# Fitting a minibinder to an IrrE N-terminal-like domain

How do you cover a greasy surface that is studded with polar groups? Our target, an IrrE N-terminal-like domain-containing protein from Micrococcaceae, offers a mostly helical site where tryptophans, leucines and methionines lie among histidines, arginines and acids. Burying the oily side chains generally pays, but burying a polar group without a partner has a cost.

The target sequence is MGVRIEYIEGLTVSGQYFHYERRVEIKAGLAPIVERSVMAHEAAHAELRHQPEDRWCHAIQNERMASAMAGRRLINFHKFMELKGLGVDEKEMAAQLGVARGILRAYTWITAPAWDLAA

The starting binder, 91 residues long, is MLEFESEEEFERAVRRGLRRELRRFLRLYPEAAREEGYREAARFVRRAARRLVRRAFPGSSPRERRRLVRQFAALLLLLILELLRYLRERR

Folding the sequences together gives this model.
Amino acid sequence: MGVRIEYIEGLTVSGQYFHYERRVEIKAGLAPIVERSVMAHEAAHAELRHQPEDRWCHAIQNERMASAMAGRRLINFHKFMELKGLGVDEKEMAAQLGVARGILRAYTWITAPAWDLAA
Amino acid sequence: MLEFESEEEFERAVRRGLRRELRRFLRLYPEAAREEGYREAARFVRRAARRLVRRAFPGSSPRERRRLVRQFAALLLLLILELLRYLRERR
């Protein structure tokens, strides 16, 4: 894969991807579910070859794409649709799917167009 | 110069674009759900991504546009295949 991963004590963010250094930093001491979510998110940046962006809409889209791709990896689509149908709230849904809430939010956003068509 | 007034406006434009292309796919390949649909999806997504990116990111440079098209083509492929799998399994 060619990407170096380092766990950092006291990191101010949960994770960060450095494109030109081919390096990922993960905050040490995260709960397992959070660490898994953060790792998948940063790996998605690497897979998508994201670079720093000057324009805010491109930077925001990069973050959303990374979280959505992480969600695609971590979330079972059928279980997601079942929980949606039951109407459980976002916090409970994230817990049952085993992902951080931010991952779930991005996944929900990107998959919403398919829901209408699947109905 | 900002292309959109807010993050919410941007999000709606991207979602609308994704929905439009998924609907177009089903219109063009109505039998895809019965046949797994991978070949049809693979042939469709690059052009679909170009349409989406042109509409949602109109001020992008050629280099930025190529990156975005690659990313959205990959996303559209995954979304189409998930939708087709769901439709097959529902019967």
């Amino acid at each position: 894969m060619g990407v170096r991963i380092e766990y950092i004590e006291g990191l101010t963010v949960s994770g960060q991807y450095f494109h030109y250094e081919r390096r990922v930093e993960i905050k040490a001491g995260l709960a397992p579910i959070v660490e898994r979510s953060v790792m998948a998110h940063e790996a998605a940046h690497a897979e998508l070859r994201h670079q720093p962006e000057d324009r805010w809409c491109h930077a925001i889209q990069n973050e959303r794409m990374a979280s959505a791709m992480a969600g695609r990896r971590l979330i079972n689509f059928h279980k997601f649709m079942e929980l949606k149908g039951l109407g459980v709230d976002e916090k409970e849904m994230a817990a049952q799917l085993g992902v951080a809430r931010g991952i779930l939010r991005a996944y929900t956003w990107i998959t919403a167009p398919a829901w209408d068509l699947a109905a | 110069m900002l292309e959109f007034e807010s993050e919410e406006e941007f999000e709606r434009a991207v979602r609308r674009g994704l929905r439009r292309e998924l609907r177009r796919f089903l219109r063009l390949y109505p039998e895809a759900a019965r046949e797994e649909g991978y070949r049809e999806a693979a042939r469709f997504v690059r052009r679909a991504a170009r349409r989406l990116v042109r509409r949602a990111f109109p001020g992008s440079s050629p280099r930025e546009r190529r990156r975005l098209v690659r990313q959205f083509a990959a996303l559209l492929l995954l979304l189409i295949l998930e939708l087709l799998r769901y439709l097959r399994e529902r019967r």

The binder meets the site mainly through helix 1, helix 3 and the loop before helix 3. Every structure and outcome here is a model's prediction, and none is a laboratory measurement. Each round mutates the binder and compares the result with the parent sequence, meaning the best design so far.

1. Does R19->A raise predicted affinity, lower it or leave it alone? It leaves it about the same. In helix 1, R19 lies against the target's D116 and forms a salt bridge with it. Alanine gives that up and touches the target's P113 instead, while the binder's E11 slips off the target's W109. The bridge may be worth little, as is common where water competes for the charges. The parent sequence stays.

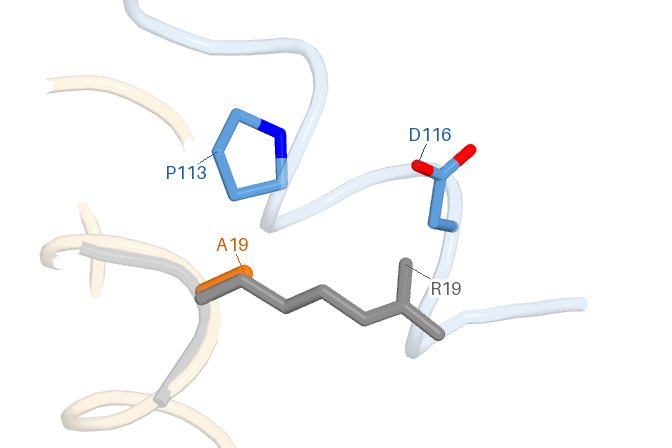
R19->A beside the target's P113 and D116, with the old side chain in gray, the new one in orange and target residues in blue. Each close-up shows one of several predicted models, with close polar atoms joined by dashes; only those that persist from model to model count as bonds in the text.

2. Should we expect R90->V to boost binding? No, expect essentially no change. At the end of helix 3, R90 hydrogen-bonds to the backbone of the target's A118 and A119. Valine makes no lasting contact, but the binder's neighboring R91 picks up a bond to the A118 backbone, which may cover the loss. The mutation is set aside.

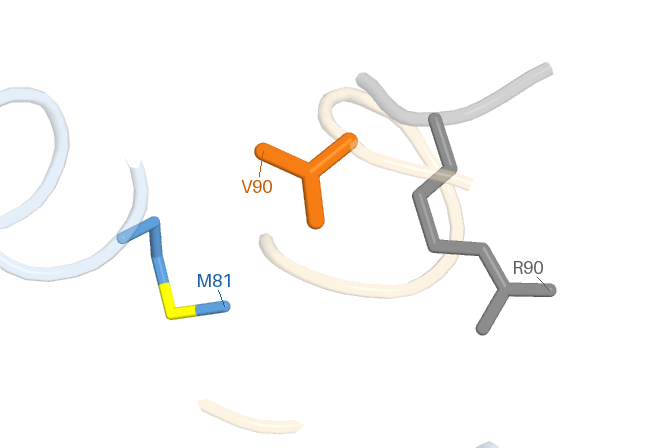
R90->V near the target's M81, with the old binder overlaid on the new pose.

3. Is L2->A + F10->E + L83->S harmful or helpful to the complex? Harmful, the model predicts. In the parent sequence, L2 in the opening loop touches the target's W56, F10 in helix 1 touches its C57, and L83 in helix 3 meets its L117 and A118. The variant cannot be placed on the target with confidence, so its contacts are unknown. Stripping away hydrophobic surface is a plausible cause, but no single mutation can be blamed, and all are dropped.

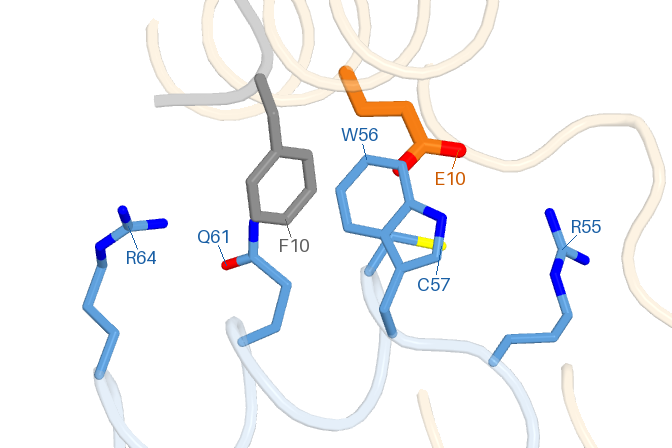
F10->E with the target's R55, W56, C57, Q61 and R64.

4. How does E64->Q change binding? It leaves predicted binding as it is. Early in helix 3, both the glutamate and the similarly shaped glutamine rest against the target's H58, suggesting that this contact does not need a charge. Elsewhere, the binder's E11 loses touch with the target's W109. We keep E64.

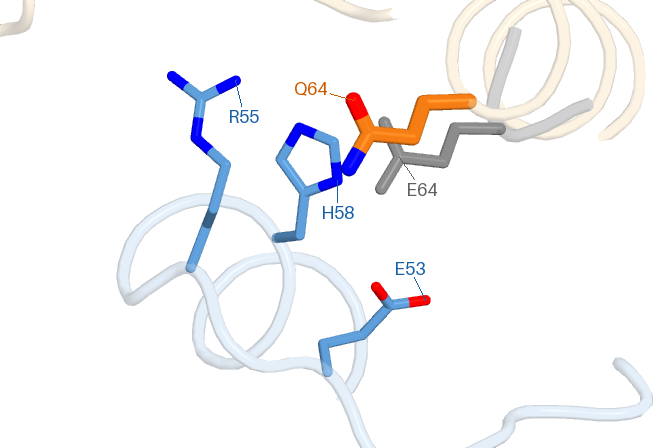
E64->Q alongside the target's E53, R55 and H58.

5. What's the binding outcome of L78->F? A predicted improvement. Leucine at this helix 3 position contacts the target's M69 and R72, and phenylalanine keeps only R72. The binder also loses the salt bridge from E82 to that arginine, and E89's packing against the target's H78. An aromatic face can pair well with an arginine, but the contacts alone do not explain the gain. F78 enters the parent sequence.

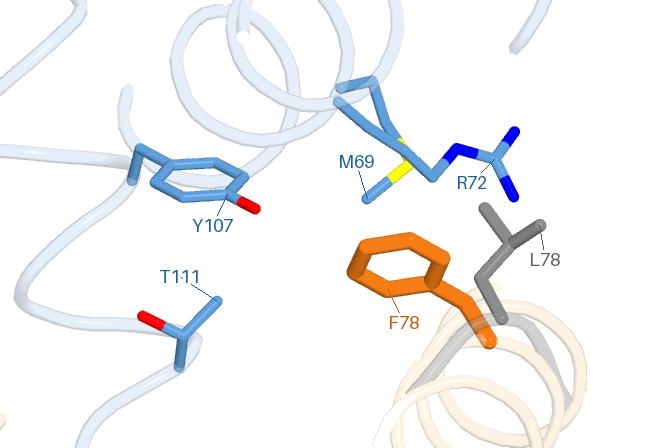
L78->F among the target's M69, R72, Y107 and T111.

6. Is Q71->E affinity-enhancing, affinity-reducing or neutral? It is modelled as affinity-enhancing. Q71, in helix 3, only grazes the target's L48, H50, N62 and M65. Glutamate settles against L48 and hydrogen-bonds to H50, perhaps because a carboxylate is a stronger acceptor than an amide. The binder's R67 also gains a hydrogen bond to the target's N62, and F78 reaches its Y107, although some contacts go, including the bond from the binder's S60 to the target's H58. E71 is carried forward.

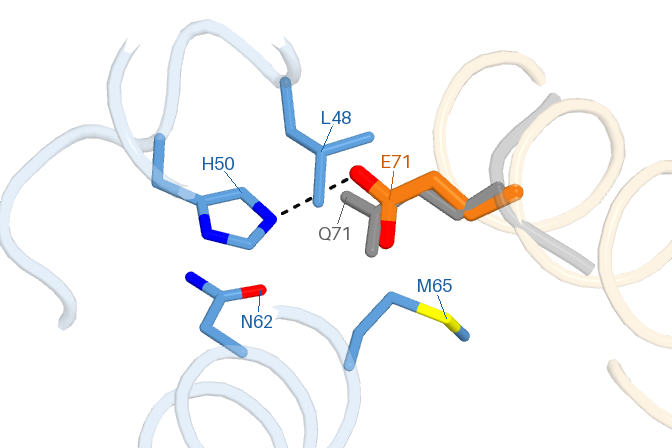
Q71->E with the target's L48, H50, N62 and M65.

7. Is R67->A likely to boost binding? No, expect a decline. From helix 3, R67 forms a salt bridge with the target's E53 and a hydrogen bond with its N62. Alanine can do neither and simply touches the target's L48. The binder's R70 ends up near the target's like-charged R49, while the binder's F4 and F10 leave the target's W56. The arginine probably helps set the whole pose, and it stays.

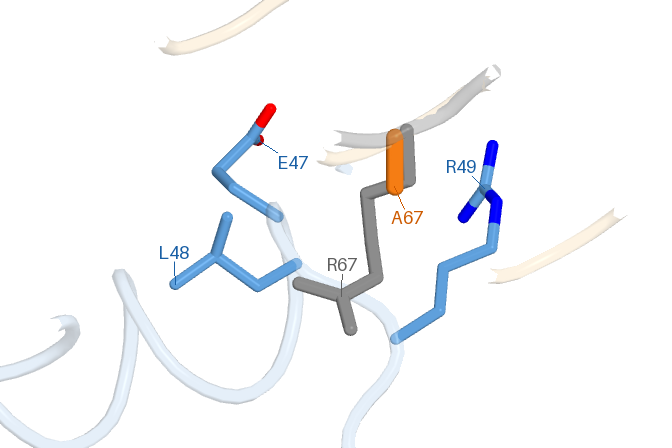
R67->A near the target's E47, L48 and R49, with the old binder overlaid on the new pose.

8. Does R15->N harm or help the complex? Neither, as predicted binding is roughly unchanged. R15 in helix 1 leans on the target's W109. Asparagine hydrogen-bonds to that tryptophan, including its backbone, and touches the target's P113. The binder's E11 gains a backbone hydrogen bond to W109 too, but its F4 and F10 come off the target's W56, and F10 off C57. Gains and losses may cancel, and the parent sequence is unchanged.

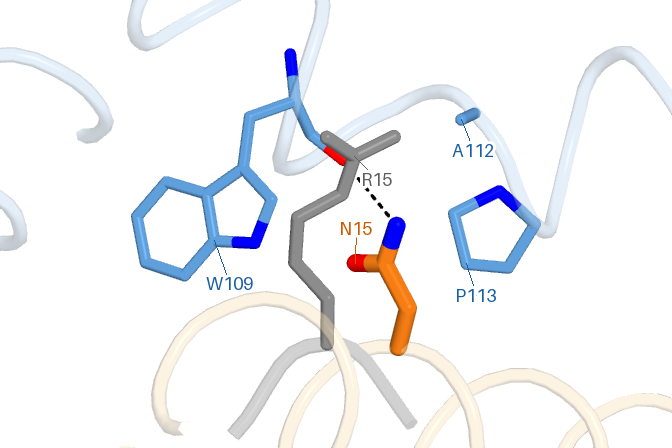
R15->N beside the target's W109, A112 and P113.

9. What does E11->L do to binding? In the model, it leaves binding much as it was. E11 in helix 1 lies against the target's R64 and W109, with a salt bridge to the arginine. Leucine still touches both, trading the bridge for a backbone hydrogen bond to W109. Helix 1 gains contacts elsewhere while helix 3 sheds some, which looks like an even exchange. E11 remains.

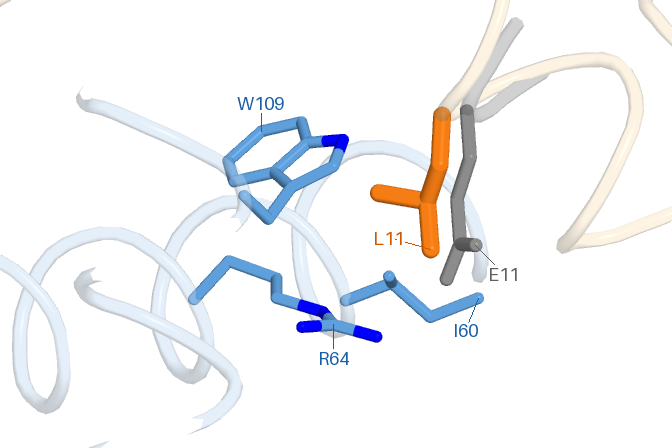
E11->L with the target's I60, R64 and W109.

10. What comes of F4->Y + S60->A + F72->Y? An improvement in predicted binding. In the opening loop, Y4 sits on the target's W56 as F4 does. In the loop before helix 3, A60 is as marginal to the target's R55 and H58 as the serine it replaces. In helix 3, Y72 keeps phenylalanine's contact with the target's Q61 and adds M65. The binder's L68 also reaches Q61, and its E71 hydrogen-bonds to it. A snugger fit around Q61 could be the reason, but no mutation is tested alone. All three join the parent sequence.

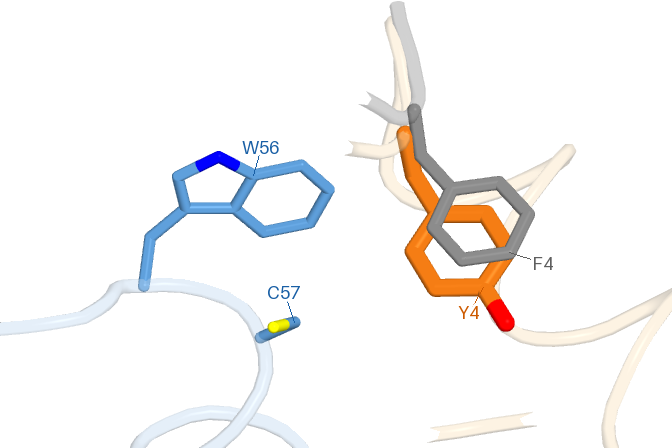
F4->Y next to the target's W56 and C57.

11. Would we class E82->S as enhancing, reducing or neutral? Neutral, by prediction. This helix 3 glutamate has already lost its salt bridge to the target's R72 and now just touches its F77. The smaller, uncharged serine does the same, so the charge seems dispensable. The mutation is not adopted.

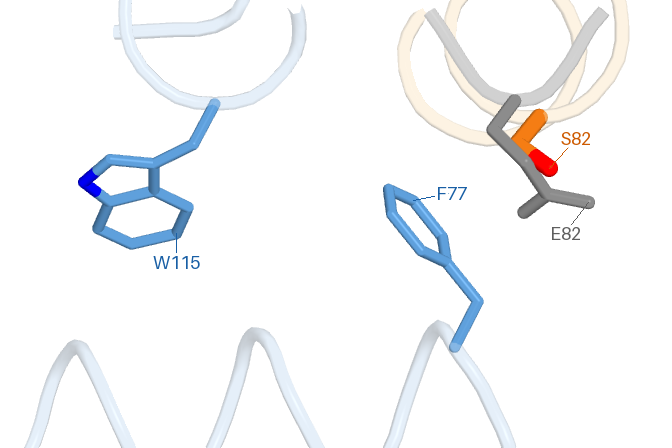
E82->S near the target's F77 and W115.

12. Can we expect a boost from R15->Q? Yes, a boost is predicted. Glutamine keeps the arginine's contacts with the target's W109 and P113 and adds a hydrogen bond to the W109 backbone. The binder's E11 gains a backbone hydrogen bond to W109 and its L18 meets the target's I110, though F10 leaves the target's W56. Asparagine also bonds to this backbone in round 8 without a net gain, so the bond alone is not enough. Glutamine's extra length may let it reach while the binder's Y4 stays on W56, although the parent sequences differ too. Q15 is carried forward.

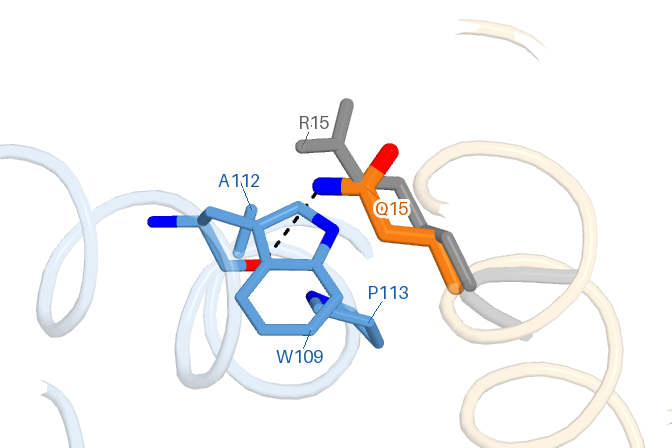
R15->Q beside the target's W109, A112 and P113.

13. Is R85->K helpful or harmful? Neither, since the modelled effect is about neutral. Late in helix 3, R85 rests on the target's H78 and hydrogen-bonds to it. Lysine keeps the positive charge but hardly reaches the histidine, suggesting that this contact contributes little. We keep R85.

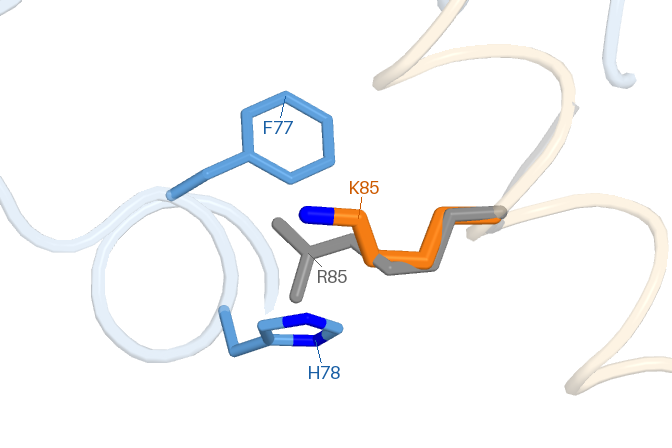
R85->K with the target's F77 and H78.

14. How does E71->Y affect binding? It erodes predicted binding severely. Glutamate touches the target's L48 and hydrogen-bonds to its H50 and Q61. Tyrosine keeps L48, spreads onto the target's M65 and M69 and bonds to the M65 backbone, but gives up the glutamate's hydrogen bonds. Farther off, the binder's Y4, F10 and F57 lose the target's W56, I60 and H58, respectively. The bulky ring probably displaces the binder as well as abandoning those polar partners. E71 stays.

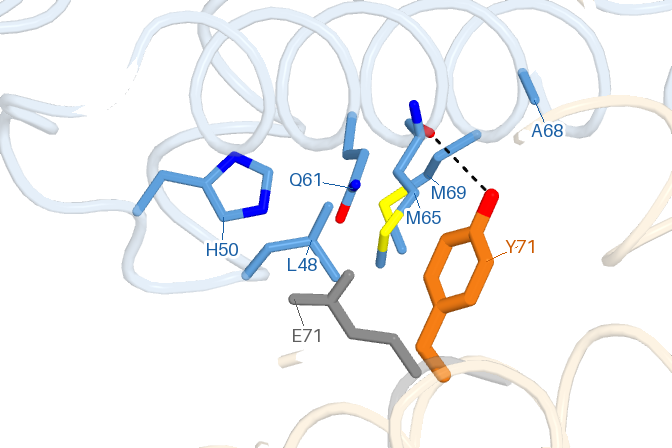
E71->Y among the target's L48, H50, Q61, M65, A68 and M69.

15. What's the outcome for R23->E? No meaningful shift in predicted binding. R23 in helix 1 only brushes the target's L117. Glutamate makes fuller contact with it, and the binder's F10 returns to the target's W56. Tolerating a charge reversal suggests a position on the rim, largely facing water. The parent sequence keeps R23.

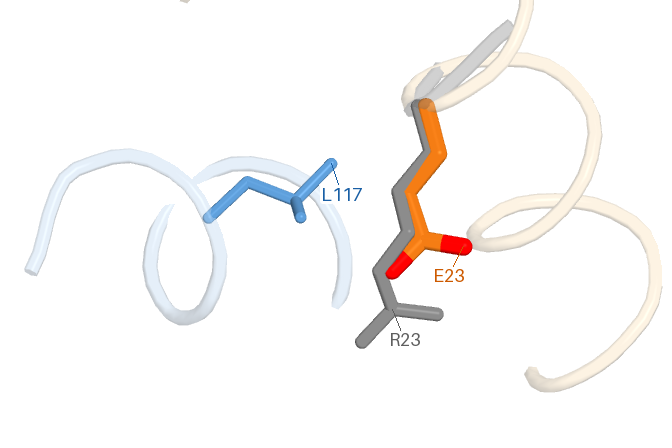
R23->E next to the target's L117.

16. With Q15 now in place, is E82->S enhancing, reducing or neutral? The prediction is again neutral. Serine takes over the glutamate's contact with the target's F77, and the binder's F78 regains the target's Y107 without an evident benefit. This agrees with round 11 that the position needs no charge, and E82 is left in place.

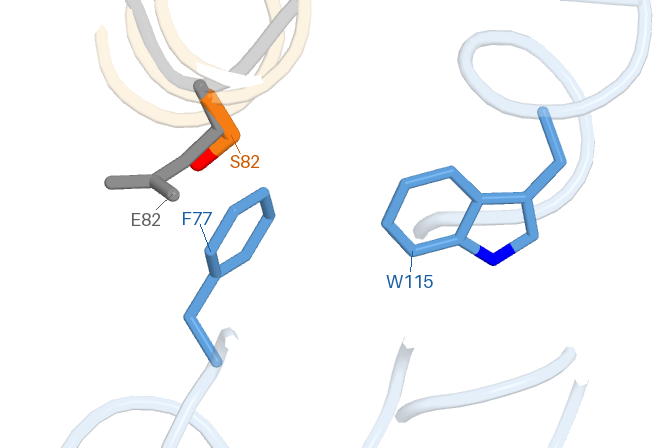
E82->S in the Q15 background, near the target's F77 and W115.

The best design overall comes from round 12 and carries F4->Y + R15->Q + S60->A + Q71->E + F72->Y + L78->F. It is predicted to bind far better than the starting design, with a confidently modelled interface.

Its sequence is MLEYESEEEFERAVQRGLRRELRRFLRLYPEAAREEGYREAARFVRRAARRLVRRAFPGASPRERRRLVREYAALLLFLILELLRYLRERR

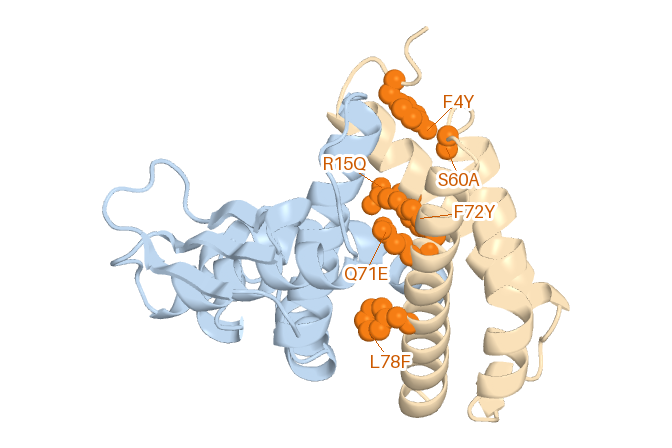
The final complex, with the target in pale blue, the binder in pale orange and side chains that differ from the start as orange spheres.

So what does this target want? The predictions favor a compact polar center on helix 3: arginine at binder position 67 for the target's E53 and N62, and glutamate at 71 for its H50 and Q61. They also favor phenylalanine at binder position 78, against the target's R72, and glutamine at 15, reaching the backbone of the target's W109. The binder's Y4, A60 and Y72 are supported only as a set.

Around these, the modelled interface is largely hydrophobic. The binder's F10 and F57 cover the target's I60, Q61 and H58, while V14, L18, L22, L75, L79, L83 and Y86 line the target's stretch from W109 to A118. Most of these are never varied, so their importance is inferred from the structure.

Binder positions 11, 19, 23, 64, 82, 85 and 90 each tolerate the substitution tried, even where it removes a salt bridge or hydrogen bond. What the predictions advise against is trimming the binder's R67 to alanine, replacing the hydrophobic residues at 2, 10 and 83 together with small or polar ones and, above all, putting a bulky tyrosine in place of E71.